# Editing a nanobody against a bacterial abasic site processing protein

The nanobody covered a mixed surface on the bacterial abasic site processing protein. On one side lay a helix faced with alanine and leucine, in the middle a loop with exposed backbone, and on the other side a largely nonpolar patch near an arginine. All structures and binding effects described here were computed, and none should be taken as an experimental finding.

Target sequence: MCGRFVQLTPPAALAALFGVDPTLSPLPNVPPRYNAAPTQDLMVVRRNPETGRRHLDLLRWGLVPSFAKGPSGGASLINARSETVAEKPTFRAAWRVRRRCIVPADAFYEWKAVDKRRQPFVISRADGSPMSFAGLWDGWKDPGTGQWLRTFTILTCPATERLRPLHERMPVILPDTDISAWLEGEEGAALMRSYPGEALRLTPVSTDVNSVRNEGPNLVEPLAPDEAAAAAALLAPSAV

Starting nanobody sequence: EVQLVESGGGLVQAGGSLRLSCVASGIDISKNNMAWYRQPPGNERDWVATIIRNIPAYADSVKGRFTVSRDNAKNTLYLQMNSLEPEDTATYYCWDFANFIWGQGTLVTVSS

Structure prediction before any mutation:
């Protein structure tokens, strides 16, 4: 599952890439996130159906359905399986009203289990451009305070062969040509598919990222060449 | 392997101009998404400009004064800095989004 990612492309650059007009609403003022984790407020792109305009908004990671009795269940709803999202009671209502969003991500993390340890890899587009994760969002009105909580989940699909040594699932990564259809179109289900593994780069990184409390550019720094080669060998099939 | 080397920093009076260079090796700069950041003395590293999918973007504090560009033949990223102000004093770094690497930095000092 996608439980950690990197969001470091600045808000103004994201606005330019996604066609968000910053003169119509202020952009989020947030630091780069080298270790974006569940329950954090992170940038997403949404389209307002009333105006047709795109916005760059802060939403909390971990979907809280509009019908929830409280916000506490959201920490477990950080991903939604694309195969069942339209039918699952938790997601069905938001899906039917097309509360789709884009979660821009410079990379995501996955771990290779090695005995009692976990070797993290940062996974990014080979060209270095931000990935567009397909997301679903919902609004929950706190009955006690009357305030709105807006939250999102990341859609997942079966991992490509390239990523399968790390995990069976991957985020749904939309090609640039699908972004308008995802945000604006009637049919989203056909867009939820695996991204080509050859367009992804897997880079082993320091285990410092394993703690959600660690933050900073060192988390995405490549390991030294001999360490990187040893870590990359973990993805090769084992001899039996 | 991949290296980024910044140059062109120095001392300049307010209102002046400098052009910073970031020479890349081990990557093809024409295909990579790049950025400029700066670190003022005693402060955190701040974003200055990006060029992503050939679309430039700028921090509000430099918009209209700074221009990011590249020369593919020289495999070099540039930052043209005009109308410099004392608050532009910082070590300037280039960043490669594809490899997640920094250069070593070049110091710019703007005197009043």
């Amino acid at each position: 599952m996608c439980g950690r990612f990197v969001q470091l492309t600045p808000p103004a650059a994201l606005a330019a890439l996604f066609g968000v007009d910053p003169t119509l609403s202020p952009l989020p003022n947030v630091p780069p996130r080298y270790n974006a984790a569940p329950t954090q407020d992170l940038m997403v792109v949404r389209r307002n159906p009333e105006t047709g305009r795109r916005h760059l908004d802060l939403l909390r990671w971990g979907l809280v359905p509009s019908f929830a009795k409280g916000p506490s269940g959201g920490a477990s709803l950080i991903n939604a399986r694309s195969e069942t999202v339209a039918e699952k009671p938790t997601f069905r209502a938001a899906w039917r009203v097309r509360r789709r969003c884009i979660v821009p991500a410079d990379a995501f993390y996955e771990w290779k289990a090695v005995d009692k340890r976990r070797q993290p890899f940062v996974i990014s587009r080979a060209d270095g451009s931000p990935m567009s994760f397909a997301g679903l969002w919902d609004g929950w009105k706190d009955p006690g305070t009357g305030q709105w909580l807006r939250t999102f989940t990341i859609l997942t699909c079966p991992a490509t062969e390239r990523l399968r040594p790390l995990h069976e699932r991957m985020p749904v990564i939309l090609p640039d040509t699908d972004i308008s259809a995802w945000l604006e179109g009637e049919e989203g289900a056909a867009l939820m598919r695996s991204y080509p593994g050859e367009a992804l780069r897997l880079t082993p990184v320091s285990t410092d990222v394993n703690s959600v409390r660690n933050e900073g550019p060192n988390l995405v720094e490549p390991l030294a060449p001999d360490e990187a080669a040893a870590a990359a060998a973990l993805l090769a099939p084992s001899a039996v | 392997e991949v290296q980024l080397v910044e140059s062109g920093g120095g001392l300049v009076q307010a209102g002046g101009s400098l052009r910073l260079s970031c020479v890349a090796s081990g990557i093809d700069i024409s295909k990579n998404n790049m950025a400029w950041y700066r670190q003022p003395p005693g402060n955190e590293r701040d974003w200055v400009a990006t060029i992503i999918r050939n679309i430039p973007a700028y921090a509000d504090s430099v918009k209209g004064r700074f221009t990011v560009s590249r020369d593919n033949a020289k495999n070099t990223l540039y930052l043209q800095m005009n109308s410099l102000e004392p608050e532009d004093t910082a070590t300037y770094y280039c960043w490669d989004f594809a490899n997640f690497i920094w250069g070593q930095g070049t110091l710019v000092t703007v005197s009043s």

In the starting model, binder residues Trp47, Thr50, Ile52 and Ala57 lay along the target's Pro10 and the helix bearing Ala12, Ala13 and Leu17. Asn33 in CDR1 and Arg53 in CDR2 met the target's central loop, Ala126 to Pro130. In CDR3, Phe97 and Phe100 supplied aromatic packing, while Ala98 and Asn99 engaged target Arg201. Each variant was made from the best design so far, called the parent, and compared with it.

## R53L and F100D

The predicted effect of R53L with F100D on binding was severely detrimental. In the parent, Arg53 formed a salt bridge with target Asp176 and a hydrogen bond with Ser129, although it sat near the like-charged Arg125. Phe100 rested against target Ala107, Val122, Ser124 and Val220.

The variant could not be placed reliably on the target. Removing a salt bridge and putting a carboxylate on a mostly nonpolar patch could each have been costly.

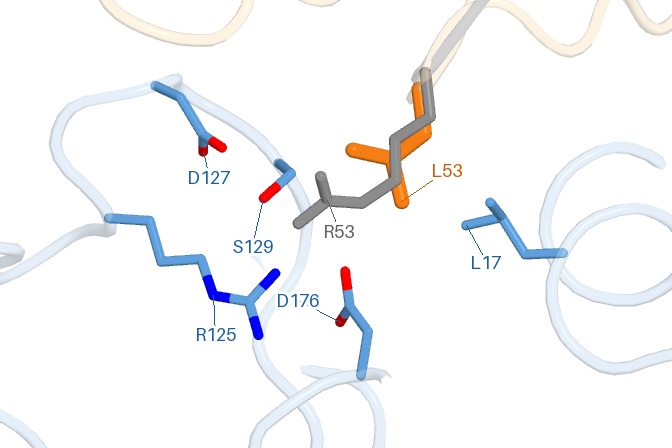
R53L beside target Arg125, Ser129 and Asp176, with the old side chain in gray, the new one in orange and target residues in blue. Each close-up shows one of several predicted models, with close polar atoms joined by dashes; the text follows the consensus of the predictions, so the two can differ.

## F97S and A98Q

Where F97S and A98Q were made, predicted affinity fell steeply. Phe97 had touched target Leu8 and Gly128, whereas serine reached only Gly128, and binder Asn33 lost its own packing against that glycine. Gln98 kept the backbone hydrogen bond to target Arg201 and added one to the Ala126 backbone. The new bond probably could not repay the lost aromatic packing, though the glutamine may have carried its own cost.

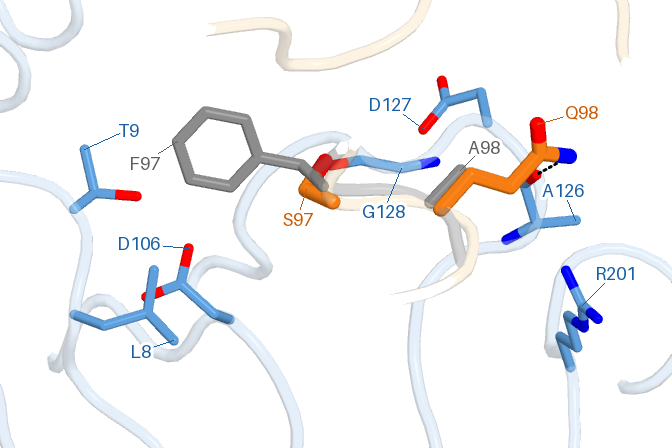
F97S and A98Q with target Leu8, Ala126, Gly128 and Arg201.

## I55M and A57K

The nanobody carrying I55M and A57K fell far short of the parent in predicted binding. Both CDR2 positions faced the target helix, with Ile55 grazing Ala16 and Leu17 and Ala57 sitting against Ala13. No dependable arrangement of the complex emerged. A long, charged lysine seemed a poor match for that alanine-rich face, but its effect could not be separated from the methionine's.

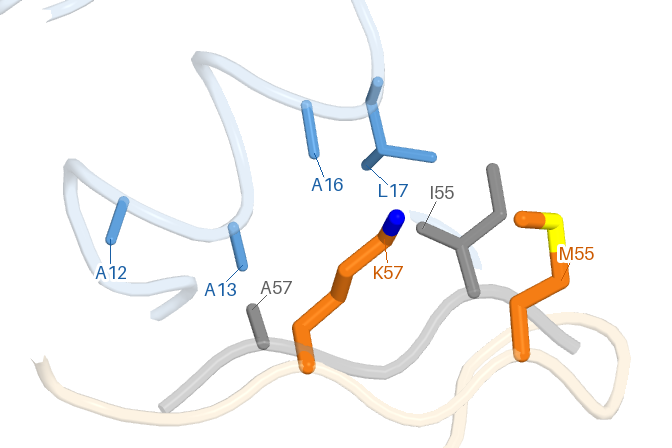
I55M and A57K with target Ala12, Ala13, Ala16 and Leu17.

## N54G and N99Y

The computed effect of N54G with N99Y on binding was neutral, and the parent was kept. Position 54 in CDR2 made no consistent target contact as either residue. Tyr99 exchanged the asparagine's hydrogen bond to target Arg201 for packing against it, while binder Asn33 stopped packing against Gly128. Aromatic rings often lie well against arginine, so this may have been a roughly even trade.

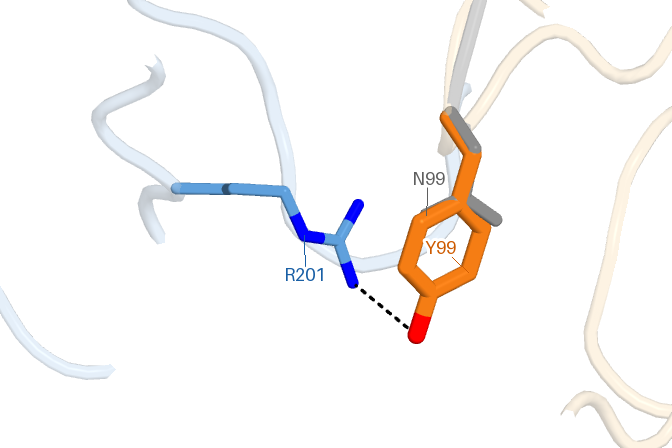
N99Y beside target Arg201.

## N33S and A98Y

With N33S and A98Y, modelled affinity slipped. Asn33 had hydrogen-bonded to the target's Asp127 backbone and packed against Gly128 and Ser129. Serine kept the first two interactions, lost the Ser129 packing and added a backbone-to-backbone bond with Asp127. Tyr98 retained its backbone bond to target Arg201 and spread over Ala126, Asp127 and Arg201. These contacts did not clearly explain the decline or show which edit caused it.

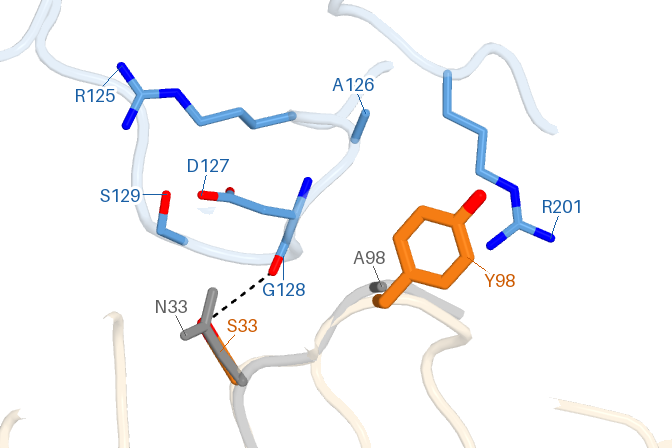
N33S and A98Y with target Ala126, Asp127, Gly128, Ser129 and Arg201.

## N32K and F100M

The variant bearing N32K and F100M underperformed the parent in predicted binding. In CDR1, Asn32 had only brushed target Asp127, while lysine packed against it and hydrogen-bonded to the Ala126 backbone. Met100, however, held only target Val220, giving up Ala107, Val122 and Ser124. The likeliest reading was that a flexible methionine, though hydrophobic, could not cover the patch as a broad ring did.

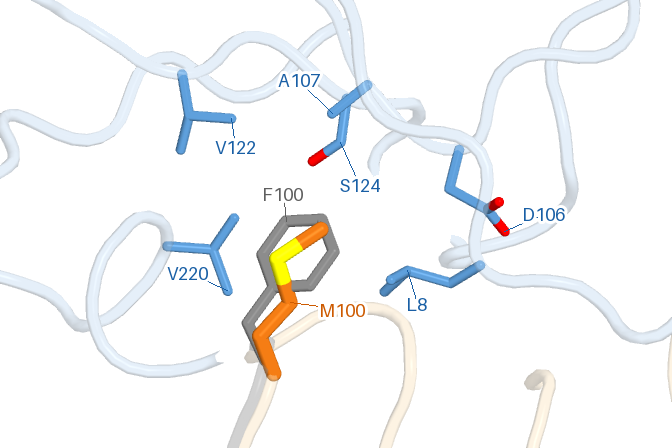
F100M with target Ala107, Val122, Ser124 and Val220.

## R53H and F97Y

The modelled effect of R53H with F97Y on binding was detrimental. His53 leaned against target Ser129 but lost the hydrogen bond to it and the salt bridge to Asp176. Tyr97 touched target Leu8 and Gly128 just as phenylalanine had. That pointed toward the shorter, mostly uncharged histidine as the cause, although a penalty for the tyrosine hydroxyl could not be excluded.

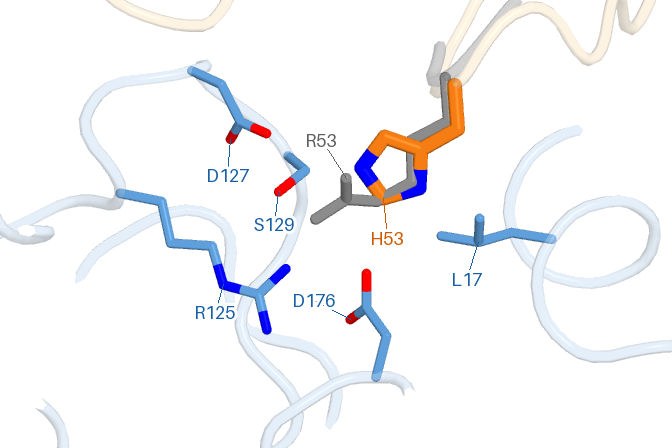
R53H with target Arg125, Ser129 and Asp176.

## N32L and N99H

Where N32L and N99H were made, predicted affinity climbed, and this variant became the parent. Leu32 only skimmed target Asp127, as asparagine had. His99 packed against target Arg201 in place of the earlier hydrogen bond. A compact ring may have suited the arginine, but tyrosine had made a similar exchange in a neutral variant, so the contacts did not settle the source of the gain.

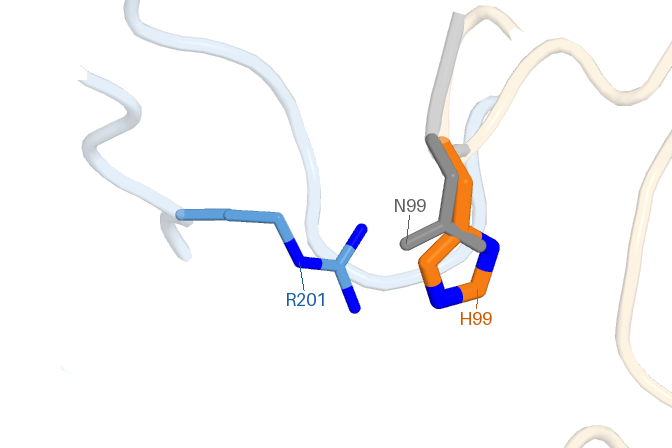
N99H beside target Arg201.

## R53Y and F97E

The nanobody carrying R53Y and F97E trailed its new parent by a wide margin in computed binding. Tyr53 lay against target Leu17, abandoning Asp176 and Ser129. Phe97 had packed against target Gly128 in this parent, whereas Glu97 met Leu8 and Asp106, bringing two negative charges together.

Elsewhere, binder Asn33 lost its Asp127 bond and Gly128 packing, and Trp47 left target Ala12. Binder Tyr37 gained a hydrogen bond to target Tyr34, and Thr50 and Ala57 reached target Pro10. These gains apparently could not offset the poorer charge pairing and the loosened hold on the loop.

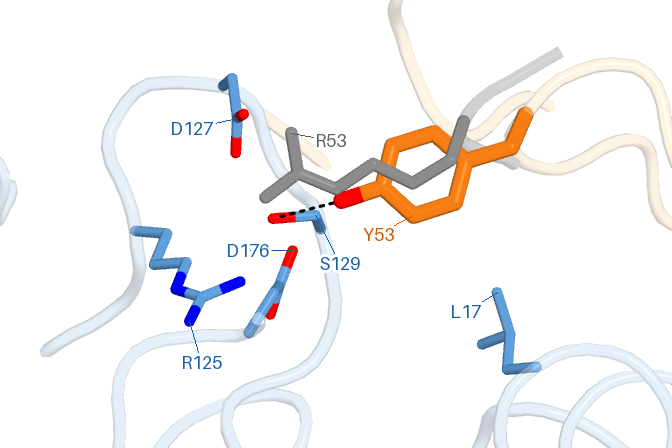
R53Y with target Leu17, Ser129 and Asp176.

## I52V and R53S

The predicted effect of I52V with R53S on binding was strongly detrimental. Val52 kept its contact with target Leu17 and added Pro130, but Ser53 merely grazed Leu17, with no bond to Ser129 or Asp176. Binder Ala98 picked up target Asp127, while Thr50 lost target Ala13. As with the other replacements of Arg53, the missing salt bridge and hydrogen bond offered the simplest explanation.

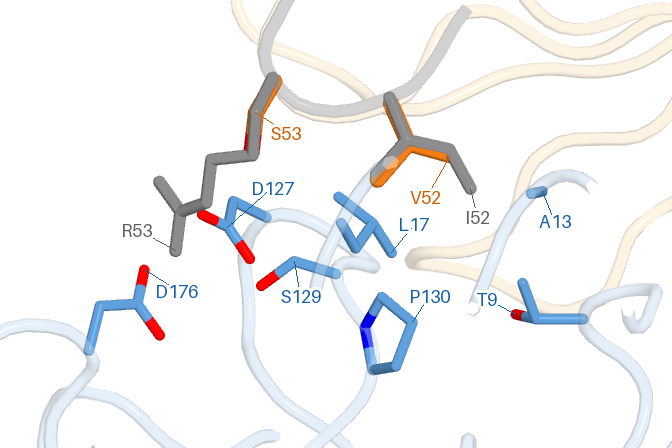
I52V and R53S with target Leu17, Ser129, Pro130 and Asp176.

## K31E and A98R

With K31E and A98R, expected affinity was about preserved, and neither edit was carried forward. Position 31 in CDR1 stayed at the fringe of target Asp127 despite the charge reversal. Arg98 hydrogen-bonded to the target's Ala126 backbone and packed against Ala126 and Asp127, but it lost the backbone bond to Arg201 and brought a positive charge near that residue. Binder Arg53 also gained packing against target Ser129. The gains and penalties plausibly cancelled.

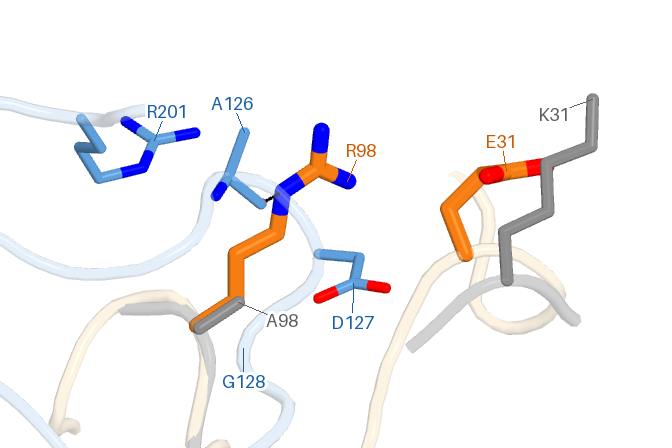
K31E and A98R with target Ala126, Asp127 and Arg201.

## N33D and F97L

The variant bearing N33D and F97L greatly underperformed the parent in modelled binding. Asp33 still packed against target Gly128 and Ser129, and now bonded backbone to backbone with Asp127 as well as to the Ser129 main chain. Leu97 made only glancing contact with target Thr9, Asp106 and Gly128. Losing the ring's seat on Gly128 may have hurt, as may placing a carboxylate beside a loop that already carried Asp127.

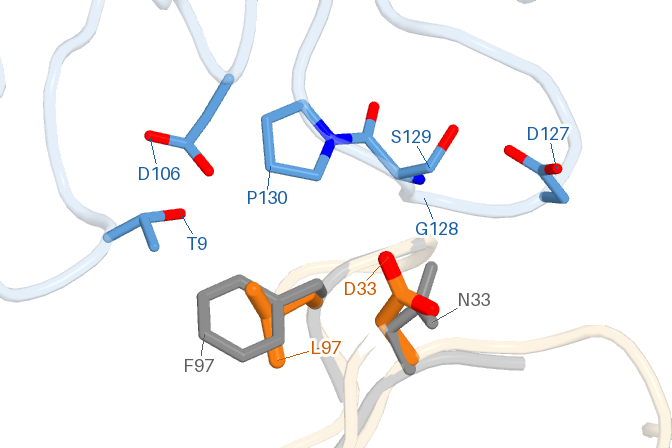
N33D and F97L with target Thr9, Asp106, Asp127, Gly128 and Ser129.

## T50L and F97T

The computed effect of T50L with F97T on binding was heavily unfavorable. In CDR2, Leu50 kept the threonine's contact with target Ala13 and added Pro10, while nearby Ile52 gained target Pro130. Thr97 replaced packing against target Gly128 with a hydrogen bond to its backbone. Glycine leaves a flat stretch of main chain open to a ring, and a small polar residue was probably a poor substitute, though Leu50 could have contributed.

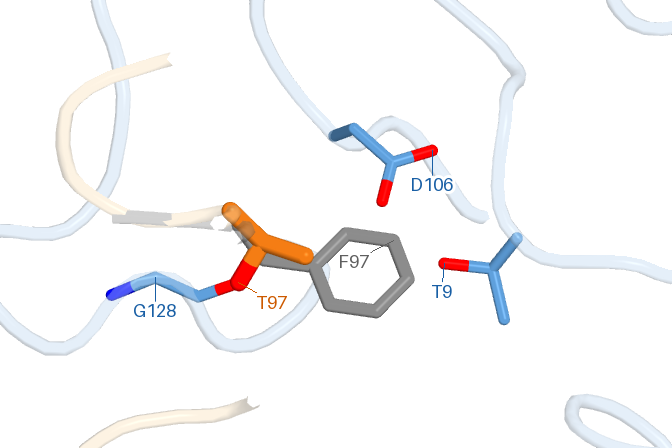
F97T with target Thr9, Asp106 and Gly128.

## Y58H and F97W

Where Y58H and F97W were made, predicted affinity dropped sharply. Position 58 in CDR2 hardly reached target Ala12 before or after. Trp97 kept target Gly128 and extended to Leu8, Pro10 and Asp106. Binder Asn33 gained a bond to the Gly128 backbone, and Thr50 came away from target Ala13. The broader contacts did not account for the result, although the larger ring may have shifted the nanobody, or Tyr58 may have supported CDR2.

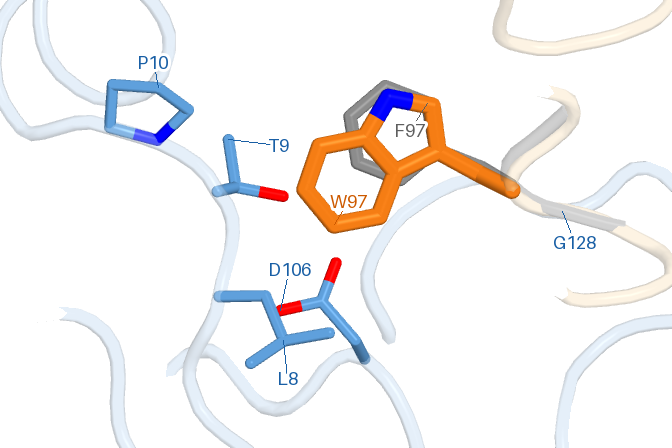
F97W with target Leu8, Pro10, Asp106 and Gly128.

## A57Q and A98Q

The nanobody carrying A57Q and A98Q was predicted to bind far less well than the parent. Gln57 spread from target Ala13 onto Ala12 and Ala16, while binder Thr50 shifted from Ala13 to Pro10. Gln98 bonded to the target's Ala126 backbone and lay along Ala126 to Gly128, but lost the backbone bond to Arg201. Binder Asn33 gained a bond to the Gly128 backbone. Longer polar side chains may have disturbed a close fit that the alanines allowed.

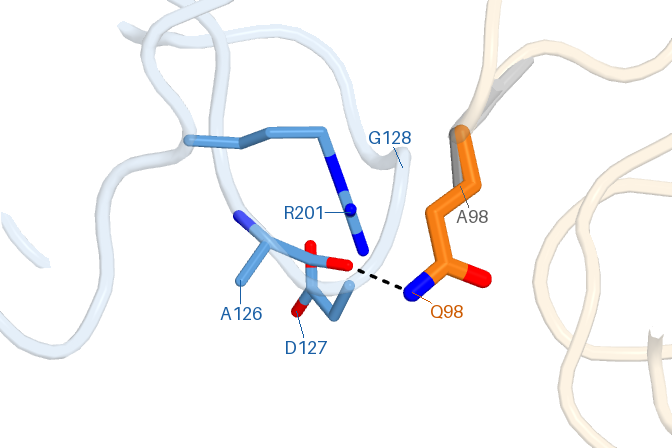
A98Q with target Ala126, Asp127, Gly128 and Arg201.

## K31N and N33S

The predicted effect of K31N with N33S on binding was favorable, and both edits were kept. Asn31, like the lysine, scarcely touched target Asp127. Ser33 retained the bond to the Asp127 backbone and the Gly128 packing, added a backbone-to-backbone bond with Asp127, and exchanged packing against Ser129 for a bond to its main chain. Binder Ile52 and Arg53 now packed against Ser129, and Arg53 also against target Asp176.

The smaller serine may have let the target loop settle closer. Yet N33S had also appeared in a poorer variant, with A98Y on the earlier parent, so any benefit could not be separated from its companions.

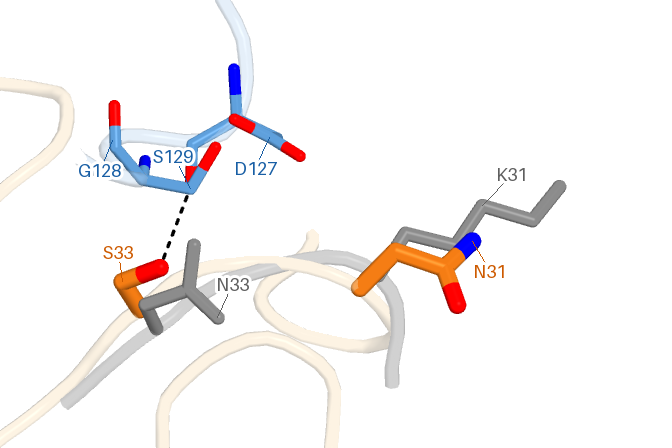
K31N and N33S with target Asp127, Gly128 and Ser129.

## The design with K31N, N32L, N33S and N99H

The best design overall carried K31N, N32L, N33S and N99H. Its predicted binding was far better than that of the starting nanobody, and its interface was modelled with confidence.

Final nanobody sequence: EVQLVESGGGLVQAGGSLRLSCVASGIDISNLSMAWYRQPPGNERDWVATIIRNIPAYADSVKGRFTVSRDNAKNTLYLQMNSLEPEDTATYYCWDFAHFIWGQGTLVTVSS

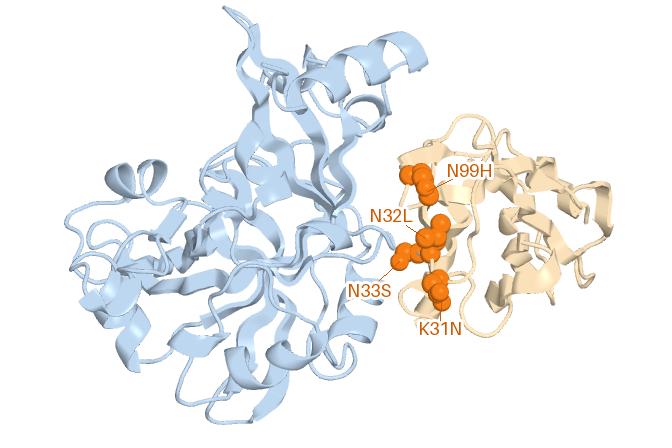
The whole final complex, with the target in pale blue, the binder in pale orange and side chains that differ from the start as orange spheres.

## What this target wanted from a binder

The predictions favored a close hold on the target's central loop, although every variant paired two edits, so preferences at single positions remained inferences. That hold came from a small, neutral hydrogen-bonding residue at binder position 33, an arginine at 53 reaching target Ser129 and Asp176, and a phenylalanine at 97 lying on Gly128. Every variant that replaced Arg53 or Phe97 fared worse, even with another aromatic residue.

Around this core, the models favored phenylalanine at binder position 100 for the target patch around Val122 and Val220, and alanine at 57 against the helix, alongside Trp47, Thr50, Ile52 and Ile55. Target Arg201 was well served by a backbone bond from Ala98 and packing from His99. Binder positions 31, 32, 54 and 99 offered the most room for change.

The predictions argued against acidic residues at binder positions 33, 97 and 100, long polar side chains at 57, and extra bulk at 98, which at best broke even. Added contacts at the edges did not rescue variants that gave up the salt bridge or the phenylalanine packing.